Nanobody variants against a bacterial phosphopantetheine attachment site

The starting design is a 125-residue nanobody (VHH) that sits against helices and loops of a bacterial phosphopantetheine attachment site domain, mainly through CDR3, with CDR2 alongside. All structures and binding outcomes here are computed predictions, not measurements. Residues are numbered sequentially along each chain, not by an antibody scheme.

Target sequence: MTTRDTILEVIHEVAAESEKTLGDDFGDNTVLLDSGLDSLDFAIIVARLEERLGEDPFAAMDEPVYPKTLGDFVGIYDSFFANQD

Starting design: QVQLQESGGGLVQAGGSLRLSCTTSGFTSSIGVLSWFRQAPGEEREFVGAIYVKSGSTDYADSVKGRFTISRDNAKNTFYLQMNSLKTEDTAVYYCAAPRTWFLDIADERVYDYWGQGTQVTVSS

Backbone model:
Amino acid sequence: MTTRDTILEVIHEVAAESEKTLGDDFGDNTVLLDSGLDSLDFAIIVARLEERLGEDPFAAMDEPVYPKTLGDFVGIYDSFFANQD
Amino acid sequence: QVQLQESGGGLVQAGGSLRLSCTTSGFTSSIGVLSWFRQAPGEEREFVGAIYVKSGSTDYADSVKGRFTISRDNAKNTFYLQMNSLKTEDTAVYYCAAPRTWFLDIADERVYDYWGQGTQVTVSS
């Protein structure tokens, strides 16, 4: 199961728990704040991803980078784990 | 709970300078981002700039870049917006804001869960 697959699983879990609908076109080009999820939802997503993946890339950042789209968000995790070990 | 309070607003002539303060309370030591927004009468709230607390890196809206500077007090309870070369277009209520999650698009006001009450800045010609 890829990091991307885990991220998407958590996003869908949190959307369901928050009773929010992600569109059929939800994908890498989707702007996160236009997805139907709000900033609280994304805080929960990151916390749950830390539980599942063991790390929080945002807490480790030296330079601020903020993702706009789902693809940017996944890319932060992919880059983080590619540089470990 | 988290509280933000702006101060330092007032009347200033065009070309002048003004320094706003944002005092934070109720946070733990880990505010990740502090941002400034402004709202002119009849307009939507607009992003002015932000500071990433850990790195000290800043980002600014194009309309204020080169004229405004965001900084923080070493005591870490107060952030500043230094506004130079003020224009009448800068007249607005200025708000400081902090997000629950700082990793989203910080120029989008929907990221911000905590807002001050605002302080009026009026730039006269």

In the binder's CDR3, Phe103 rests among the target's Phe42, Val46, Phe58 and Phe73, with Trp102 and Leu104 extending the hydrophobic contact. Binder Thr101 and Asp113 hydrogen-bond to target Ser39, and binder Arg110 engages target Leu33 and Asp34. From CDR2, Tyr52 lies against target Pro64 and Tyr66, and Lys54 reaches the backbone of target Ala59. Each variant is built on and compared with the incumbent, the best design so far, which is initially this one.

Variant 1. Y52R+I106P is predicted to leave binding about the same. In the incumbent, binder Tyr52 and Ile106 both lean on target Tyr66, and Tyr52 also meets target Pro64. The mutations put a flexible cation in place of the ring and a backbone-restricting proline in CDR3. Neither new residue can be placed reliably, so the contacts do not explain why such substantial changes are tolerated. The starting design remains the incumbent.

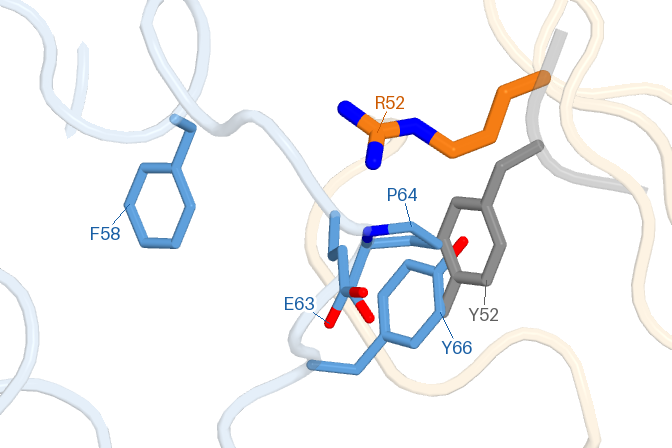
Y52R near target Phe58, Glu63, Pro64 and Tyr66, with the old side chain in gray, the new one in orange and the target's residues in blue. Dashes in these pictures mark polar contacts in a single prediction; the text counts only contacts that most of the models share.

Variant 2. T101Y+R110Q is expected to hurt. Binder Thr101 hydrogen-bonds to the backbone of target Ser39 and touches Ala43, while binder Arg110 lies along target Leu33, bonds to its backbone and forms a salt bridge with Asp34. The new arrangement is uncertain. Tyrosine may be too bulky for the threonine's place, and neutral glutamine cannot keep a salt bridge, but either mutation could be responsible. Both are dropped.

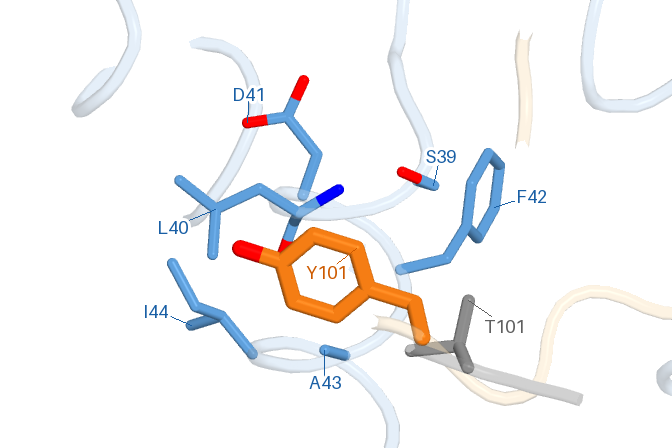
T101Y, laid onto the incumbent's pose, beside the target stretch from Ser39 to Ile44.

Variant 3. D108Y+D113S is predicted to destabilize the complex. Binder Asp108 rests against target Leu33, and binder Asp113 hydrogen-bonds to target Ser39. With no dependable geometry for the replacements, one can only suggest that the shorter serine fails to reach its partner or that the tyrosine ring fits poorly beside Leu33. The incumbent keeps both aspartates.

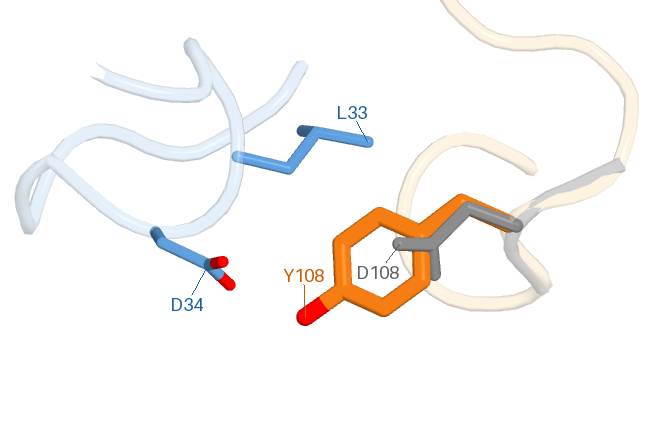
D108Y, superimposed on the incumbent's pose, with target Leu33 and Asp34.

Variant 4. D105S+I106V is expected to hurt binding. Both original binder residues contact the ring of target Tyr66, and both replacements are smaller. Thinner coverage of that ring is a plausible cause, although the new side chains are not placed with confidence and their effects cannot be separated. Neither is carried forward.

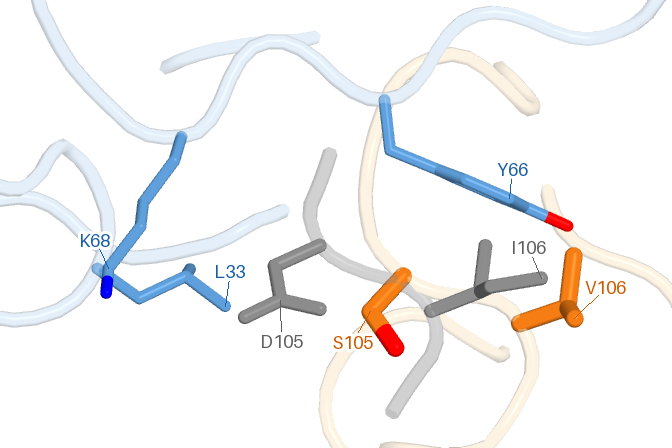
D105S+I106V with target Leu33, Tyr66 and Lys68.

Variant 5. Y52S+F103Y is predicted to stabilize the complex. Binder Ser52 only grazes target Pro64 and Tyr66, where the tyrosine sat firmly. Binder Tyr103 keeps target Val46 and Phe58 and picks up Ala43, but leaves Phe42 and Phe73. Elsewhere, binder Asp105 gains a backbone-to-backbone hydrogen bond with target Pro67, while binder Arg100 loses target Leu40 and binder Thr101 loses its bond to target Ser39. The spread of changes suggests that the loops settle differently, though this pair alone cannot show which mutation matters. Y52S+F103Y becomes the incumbent.

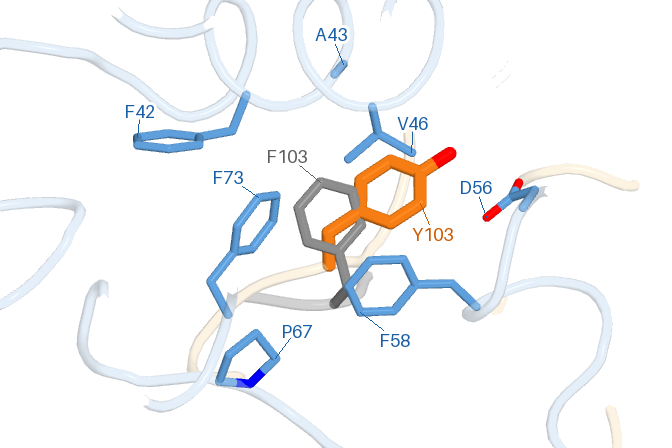
F103Y among target residues including Phe42, Ala43, Val46, Phe58 and Phe73.

Variant 6. Y103M makes little difference to predicted binding. Binder Met103 touches target Ala43, Val46 and Phe58, just as the tyrosine does, and binder Ser52 comes into fuller contact with target Pro64. A flexible nonpolar chain can apparently cover this patch about as well as an aromatic ring, which suggests that the tyrosine hydroxyl is dispensable. The incumbent retains Tyr103.

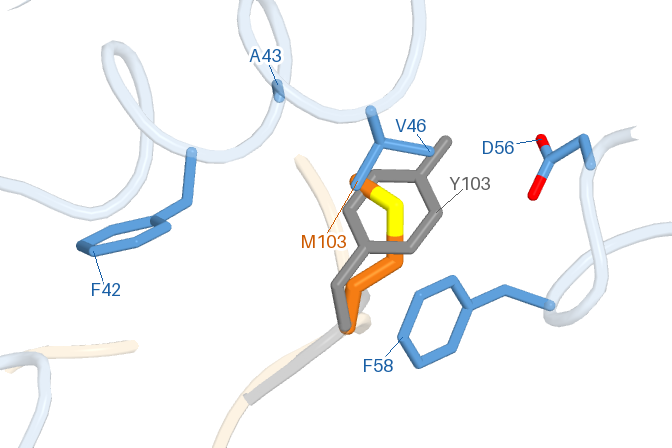
Y103M with target Phe42, Ala43, Val46, Asp56 and Phe58.

Variant 7. S52R+I106N is expected to hurt badly. Binder Ser52, which just brushes target Pro64 and Tyr66, becomes long and charged, while binder Ile106 trades its hydrocarbon surface against Tyr66 for a polar amide. The modelled placement is unreliable. Arg52 also appears in variant 1 without a net penalty, which casts some suspicion on Asn106, but the background and the partner mutation differ there. The pair is discarded.

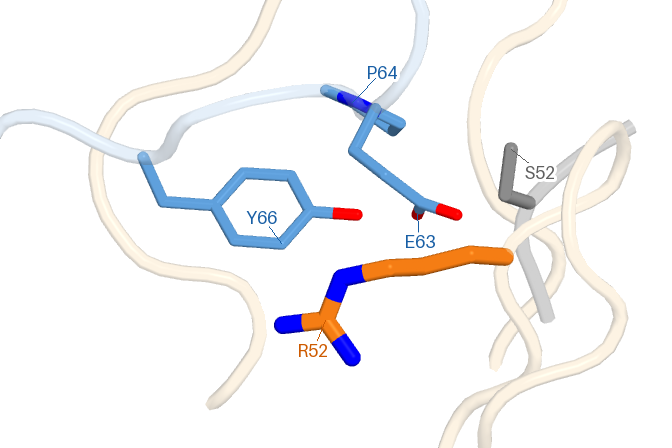
S52R near target Glu63, Pro64 and Tyr66.

Variant 8. R110V is predicted to destabilize the complex severely. Binder Arg110 lies against target Leu33, hydrogen-bonds to that residue's backbone and pairs with the carboxylate of target Asp34. Where the valine ends up is unclear, but its short side chain offers neither charge nor a hydrogen-bond donor. As a single mutation, it ties the loss to this position, probably through those polar interactions. Arg110 stays.

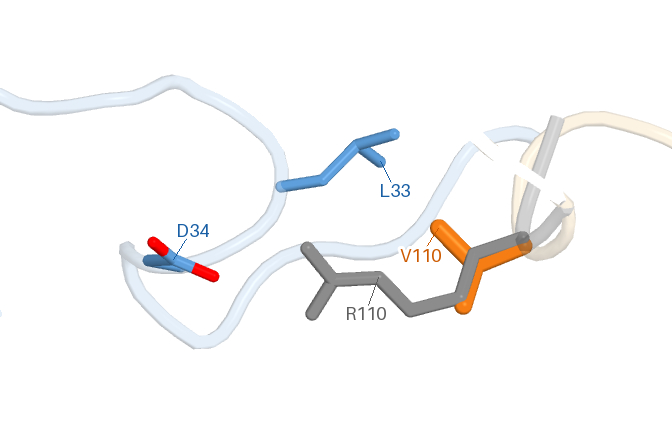
R110V, laid onto the incumbent's pose, beside target Leu33 and Asp34.

Variant 9. R110E is expected to hurt greatly. Glutamate is longer than valine and is charged, but it puts a negative group where binder Arg110 pairs with target Asp34. Repulsion in place of a salt bridge is a reasonable reading, although no trustworthy pose confirms it, and the valine result shows that a large loss needs no repulsion. The incumbent is unchanged.

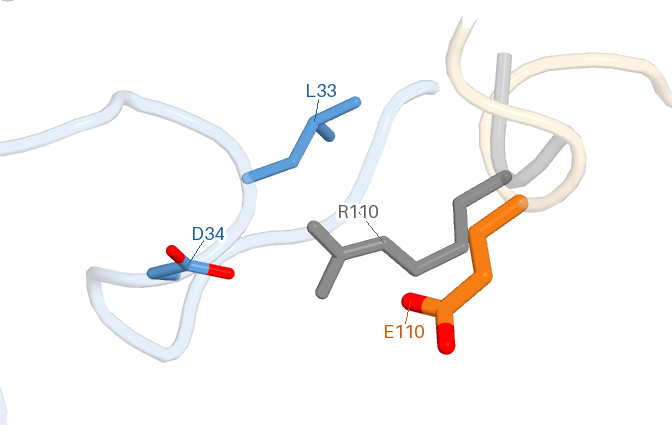
R110E, overlaid on the incumbent's pose, with target Leu33 and Asp34.

Variant 10. S52Y+T101E is predicted to destabilize the complex sharply. In the incumbent, binder Ser52 has only glancing contact with target Pro64 and Tyr66, as does binder Thr101 with target Ala43. The variant restores the original ring at 52 and brings a longer, charged side chain to 101. Both sites may prefer small residues, but the new geometry is uncertain and the cost cannot be divided between them. Neither mutation is kept.

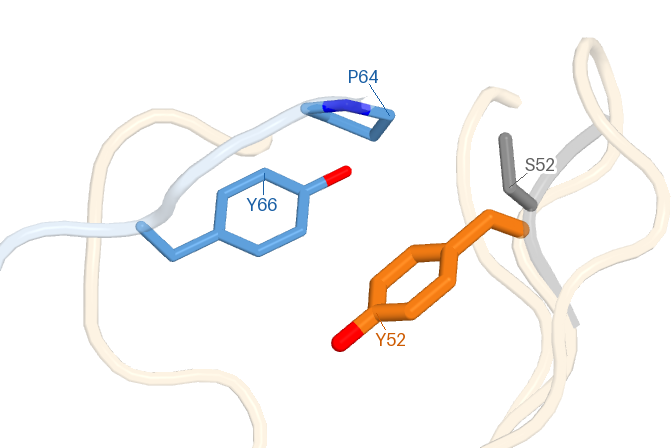
S52Y beside target Pro64 and Tyr66.

Variant 11. K54Y is expected to hurt by a wide margin. Binder Lys54 only skims target Ala59 and Met61 in the incumbent, and the tyrosine has no reliable position, so the contacts do not account for the size of the loss. Lysine's bond to the Ala59 backbone in the starting design hints that a flexible amine suits this edge better than a rigid ring. Lys54 is retained.

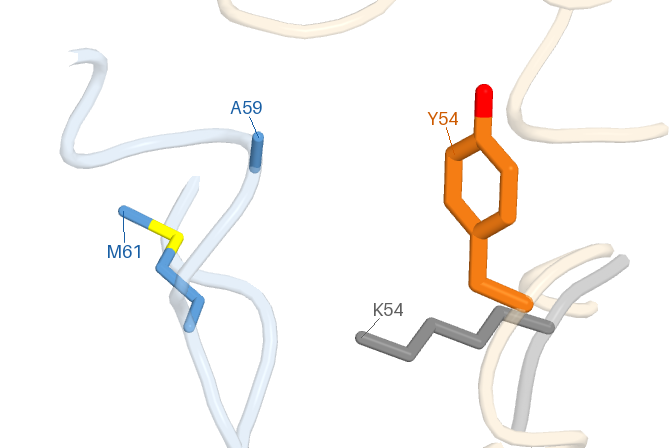
K54Y near target Ala59 and Met61.

Variant 12. R110F is predicted to be strongly destabilizing. A phenyl ring could in principle cover target Leu33, but it cannot reproduce binder Arg110's hydrogen bond to that backbone or its salt bridge with target Asp34. The ring's position is unresolved, yet the outcome suggests that hydrophobic bulk is no substitute here. The mutation is dropped.

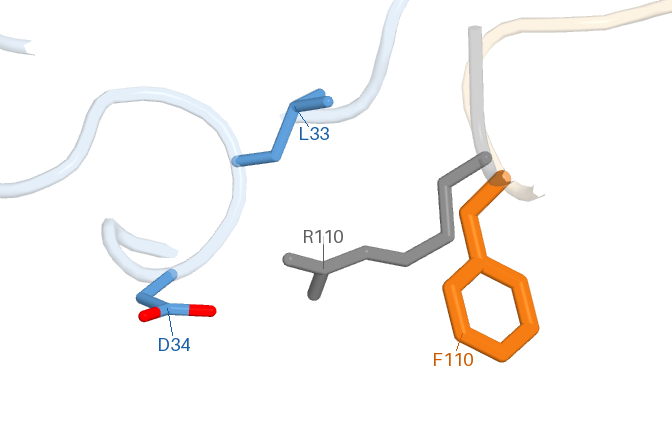
R110F, superimposed on the incumbent's pose, next to target Leu33 and Asp34.

Variant 13. S52G is expected to hurt severely. Binder Ser52 makes so little contact with target Pro64 and Tyr66 that lost packing hardly explains this, and the variant yields no dependable pose. Glycine may loosen the CDR2 backbone or remove support within the binder. Whatever the cause, taking the side chain away entirely is disfavored, and the incumbent keeps serine.

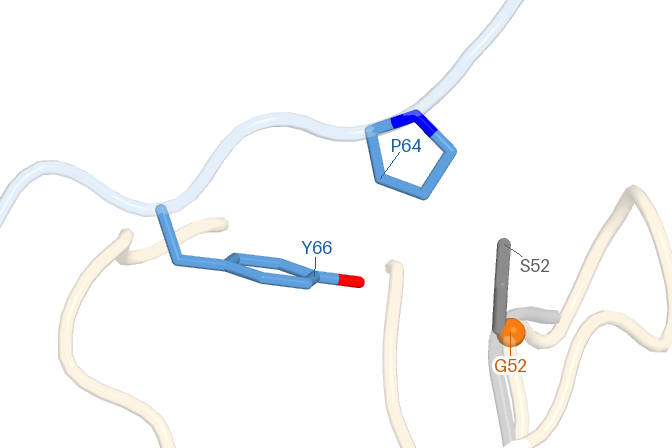
S52G, laid onto the incumbent's pose, with target Pro64 and Tyr66.

Variant 14. Y103F+L104V is predicted to destabilize the complex greatly. Binder Tyr103 contacts target Ala43, Val46 and Phe58, while binder Leu104 spans target Leu32, Leu33, Ser39 and Phe42. Neither replacement is placed with confidence. Phenylalanine already fits position 103 in the starting design, so the likelier cause is valine, which is shorter than leucine and branches closer to the backbone. The incumbent stands.

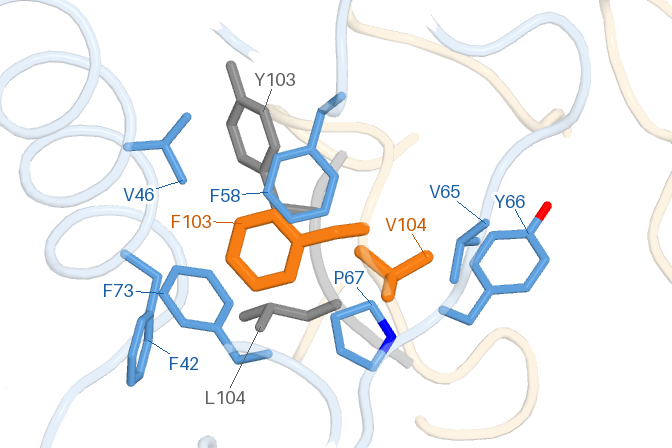
Y103F+L104V among target residues including Phe42, Val46, Phe58, Tyr66 and Phe73.

Variant 15. R110G is expected to hurt badly. Glycine removes the whole side chain with which binder Arg110 engages target Leu33 and Asp34, and it may also make CDR3 more flexible. The resulting geometry is uncertain, but the loss agrees with the earlier replacements at this position. It is not carried forward.

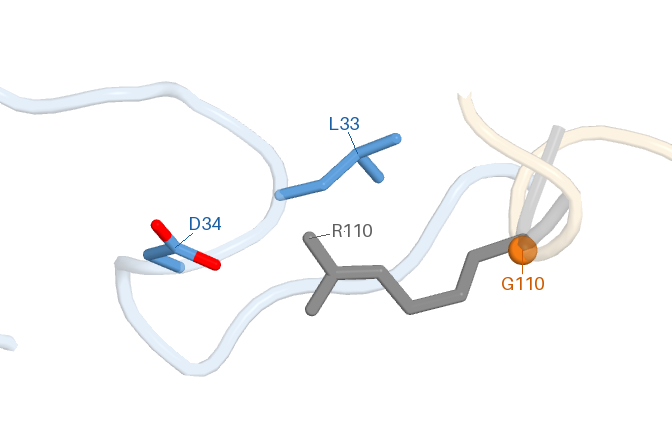
R110G, overlaid on the incumbent's pose, near target Leu33 and Asp34.

Variant 16. R110H is predicted to destabilize the complex by a large margin. Histidine can donate a hydrogen bond, but it is shorter than arginine and mostly uncharged at neutral pH. Although its placement is unreliable, the result fits the inference that target Leu33 and Asp34 call for reach, positive charge and hydrogen bonding together. The binder keeps Arg110.

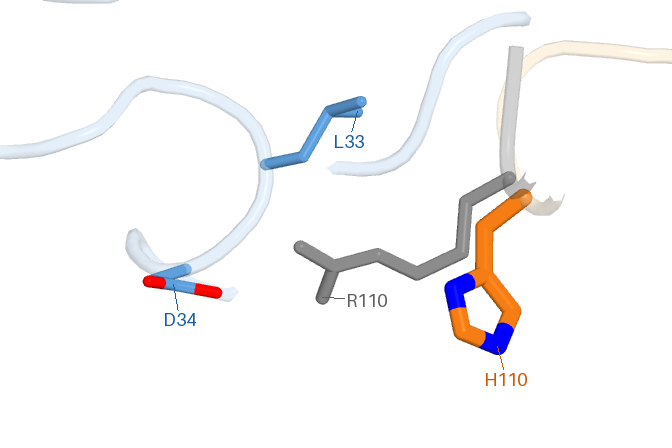
R110H, laid onto the incumbent's pose, with target Leu33 and Asp34.

Variant 17. Y103F is expected neither to help nor to hurt appreciably. Binder Phe103 keeps target Ala43, Val46 and Phe58 and adds Phe42. Binder Thr101 regains its bond to the target Ser39 backbone, while binder Leu104 loses target Leu33. Because this variant differs from the start only by Y52S, it points to that mutation as the source of the gain in variant 5, perhaps because removing the ring lets the loops settle better. It also differs from variant 14 only at 104, which assigns that loss to L104V. The incumbent stays, with Tyr103.

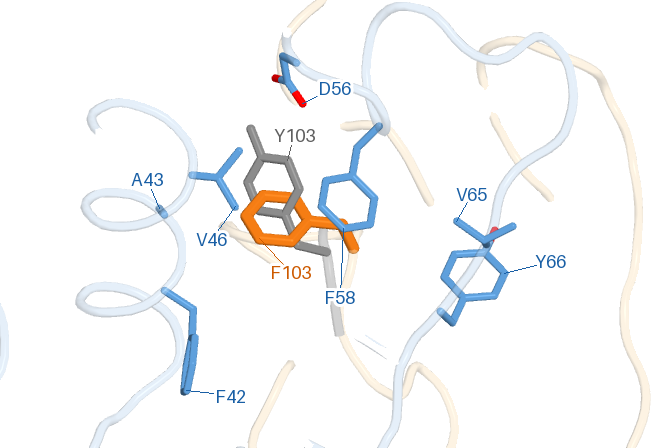
Y103F with target residues including Phe42, Ala43, Val46 and Phe58.

Variant 18. V111I is predicted to stabilize the complex greatly. Binder Val111 scarcely reaches target Leu33 and Ser39, whereas isoleucine, larger by one carbon, sits against both. Binder Ser52 closes on target Pro64, and binder Thr101 recovers its bond to the Ser39 backbone. In exchange, binder Tyr103 gives up target Ala43, and binder Leu104 gives up target Leu32 and Leu33. The added carbon probably fills a gap next to the surface held by binder Arg110. V111I joins the incumbent.

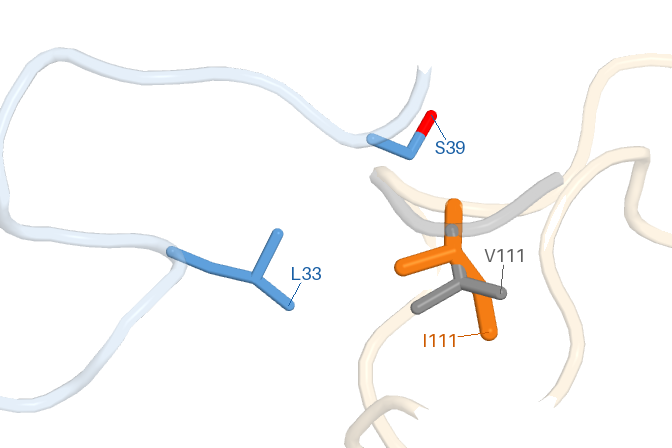
V111I beside target Leu33 and Ser39.

The best design overall is Y52S+F103Y+V111I. Its interface is modelled with confidence, and it is predicted to bind far better than the start.

Final design: QVQLQESGGGLVQAGGSLRLSCTTSGFTSSIGVLSWFRQAPGEEREFVGAISVKSGSTDYADSVKGRFTISRDNAKNTFYLQMNSLKTEDTAVYYCAAPRTWYLDIADERIYDYWGQGTQVTVSS

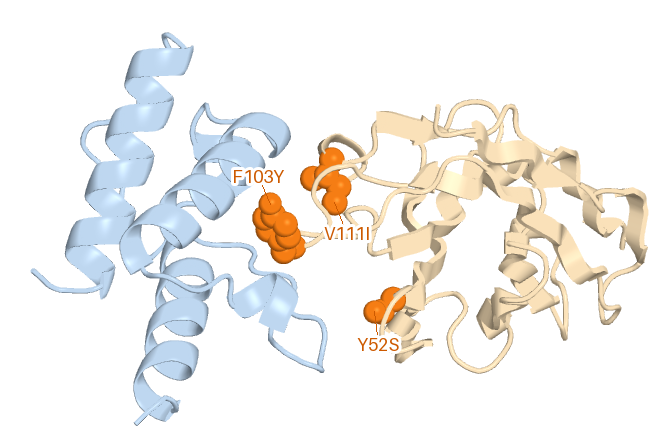
The whole final complex, with the target in pale blue, the binder in pale orange and the side chains of Y52S+F103Y+V111I as orange spheres.

Against this target, the predictions favor a CDR3 that combines hydrophobic coverage with a specific polar anchor. The anchor is binder Arg110, on target Leu33 and Asp34, where valine, glutamate, phenylalanine, glycine and histidine all carry large predicted costs. The nearby aliphatic residues need enough reach: isoleucine at binder 111 for target Leu33 and Ser39, and leucine at binder 104 for target Ser39 and Phe42, with valine much poorer at either. Binder position 103, on target Val46 and Phe58, is more permissive and takes tyrosine, phenylalanine or methionine about equally well. Binder Trp102 covers target Phe58, Pro64 and Tyr66 in the final model, though no variant tests it.

In CDR2, the predictions favor a small serine at binder 52 beside target Pro64, over either tyrosine or glycine. They also favor lysine over tyrosine at binder 54, where it bonds to the backbones of target Ala59 and Met61 in the final design. Binder Thr101, Asp105, Ile106, Asp108 and Asp113 change only in paired mutations, so keeping them is a cautious default. The changes most clearly disfavored are replacing Arg110, shortening Leu104, putting tyrosine at 54 and stripping position 52 to glycine.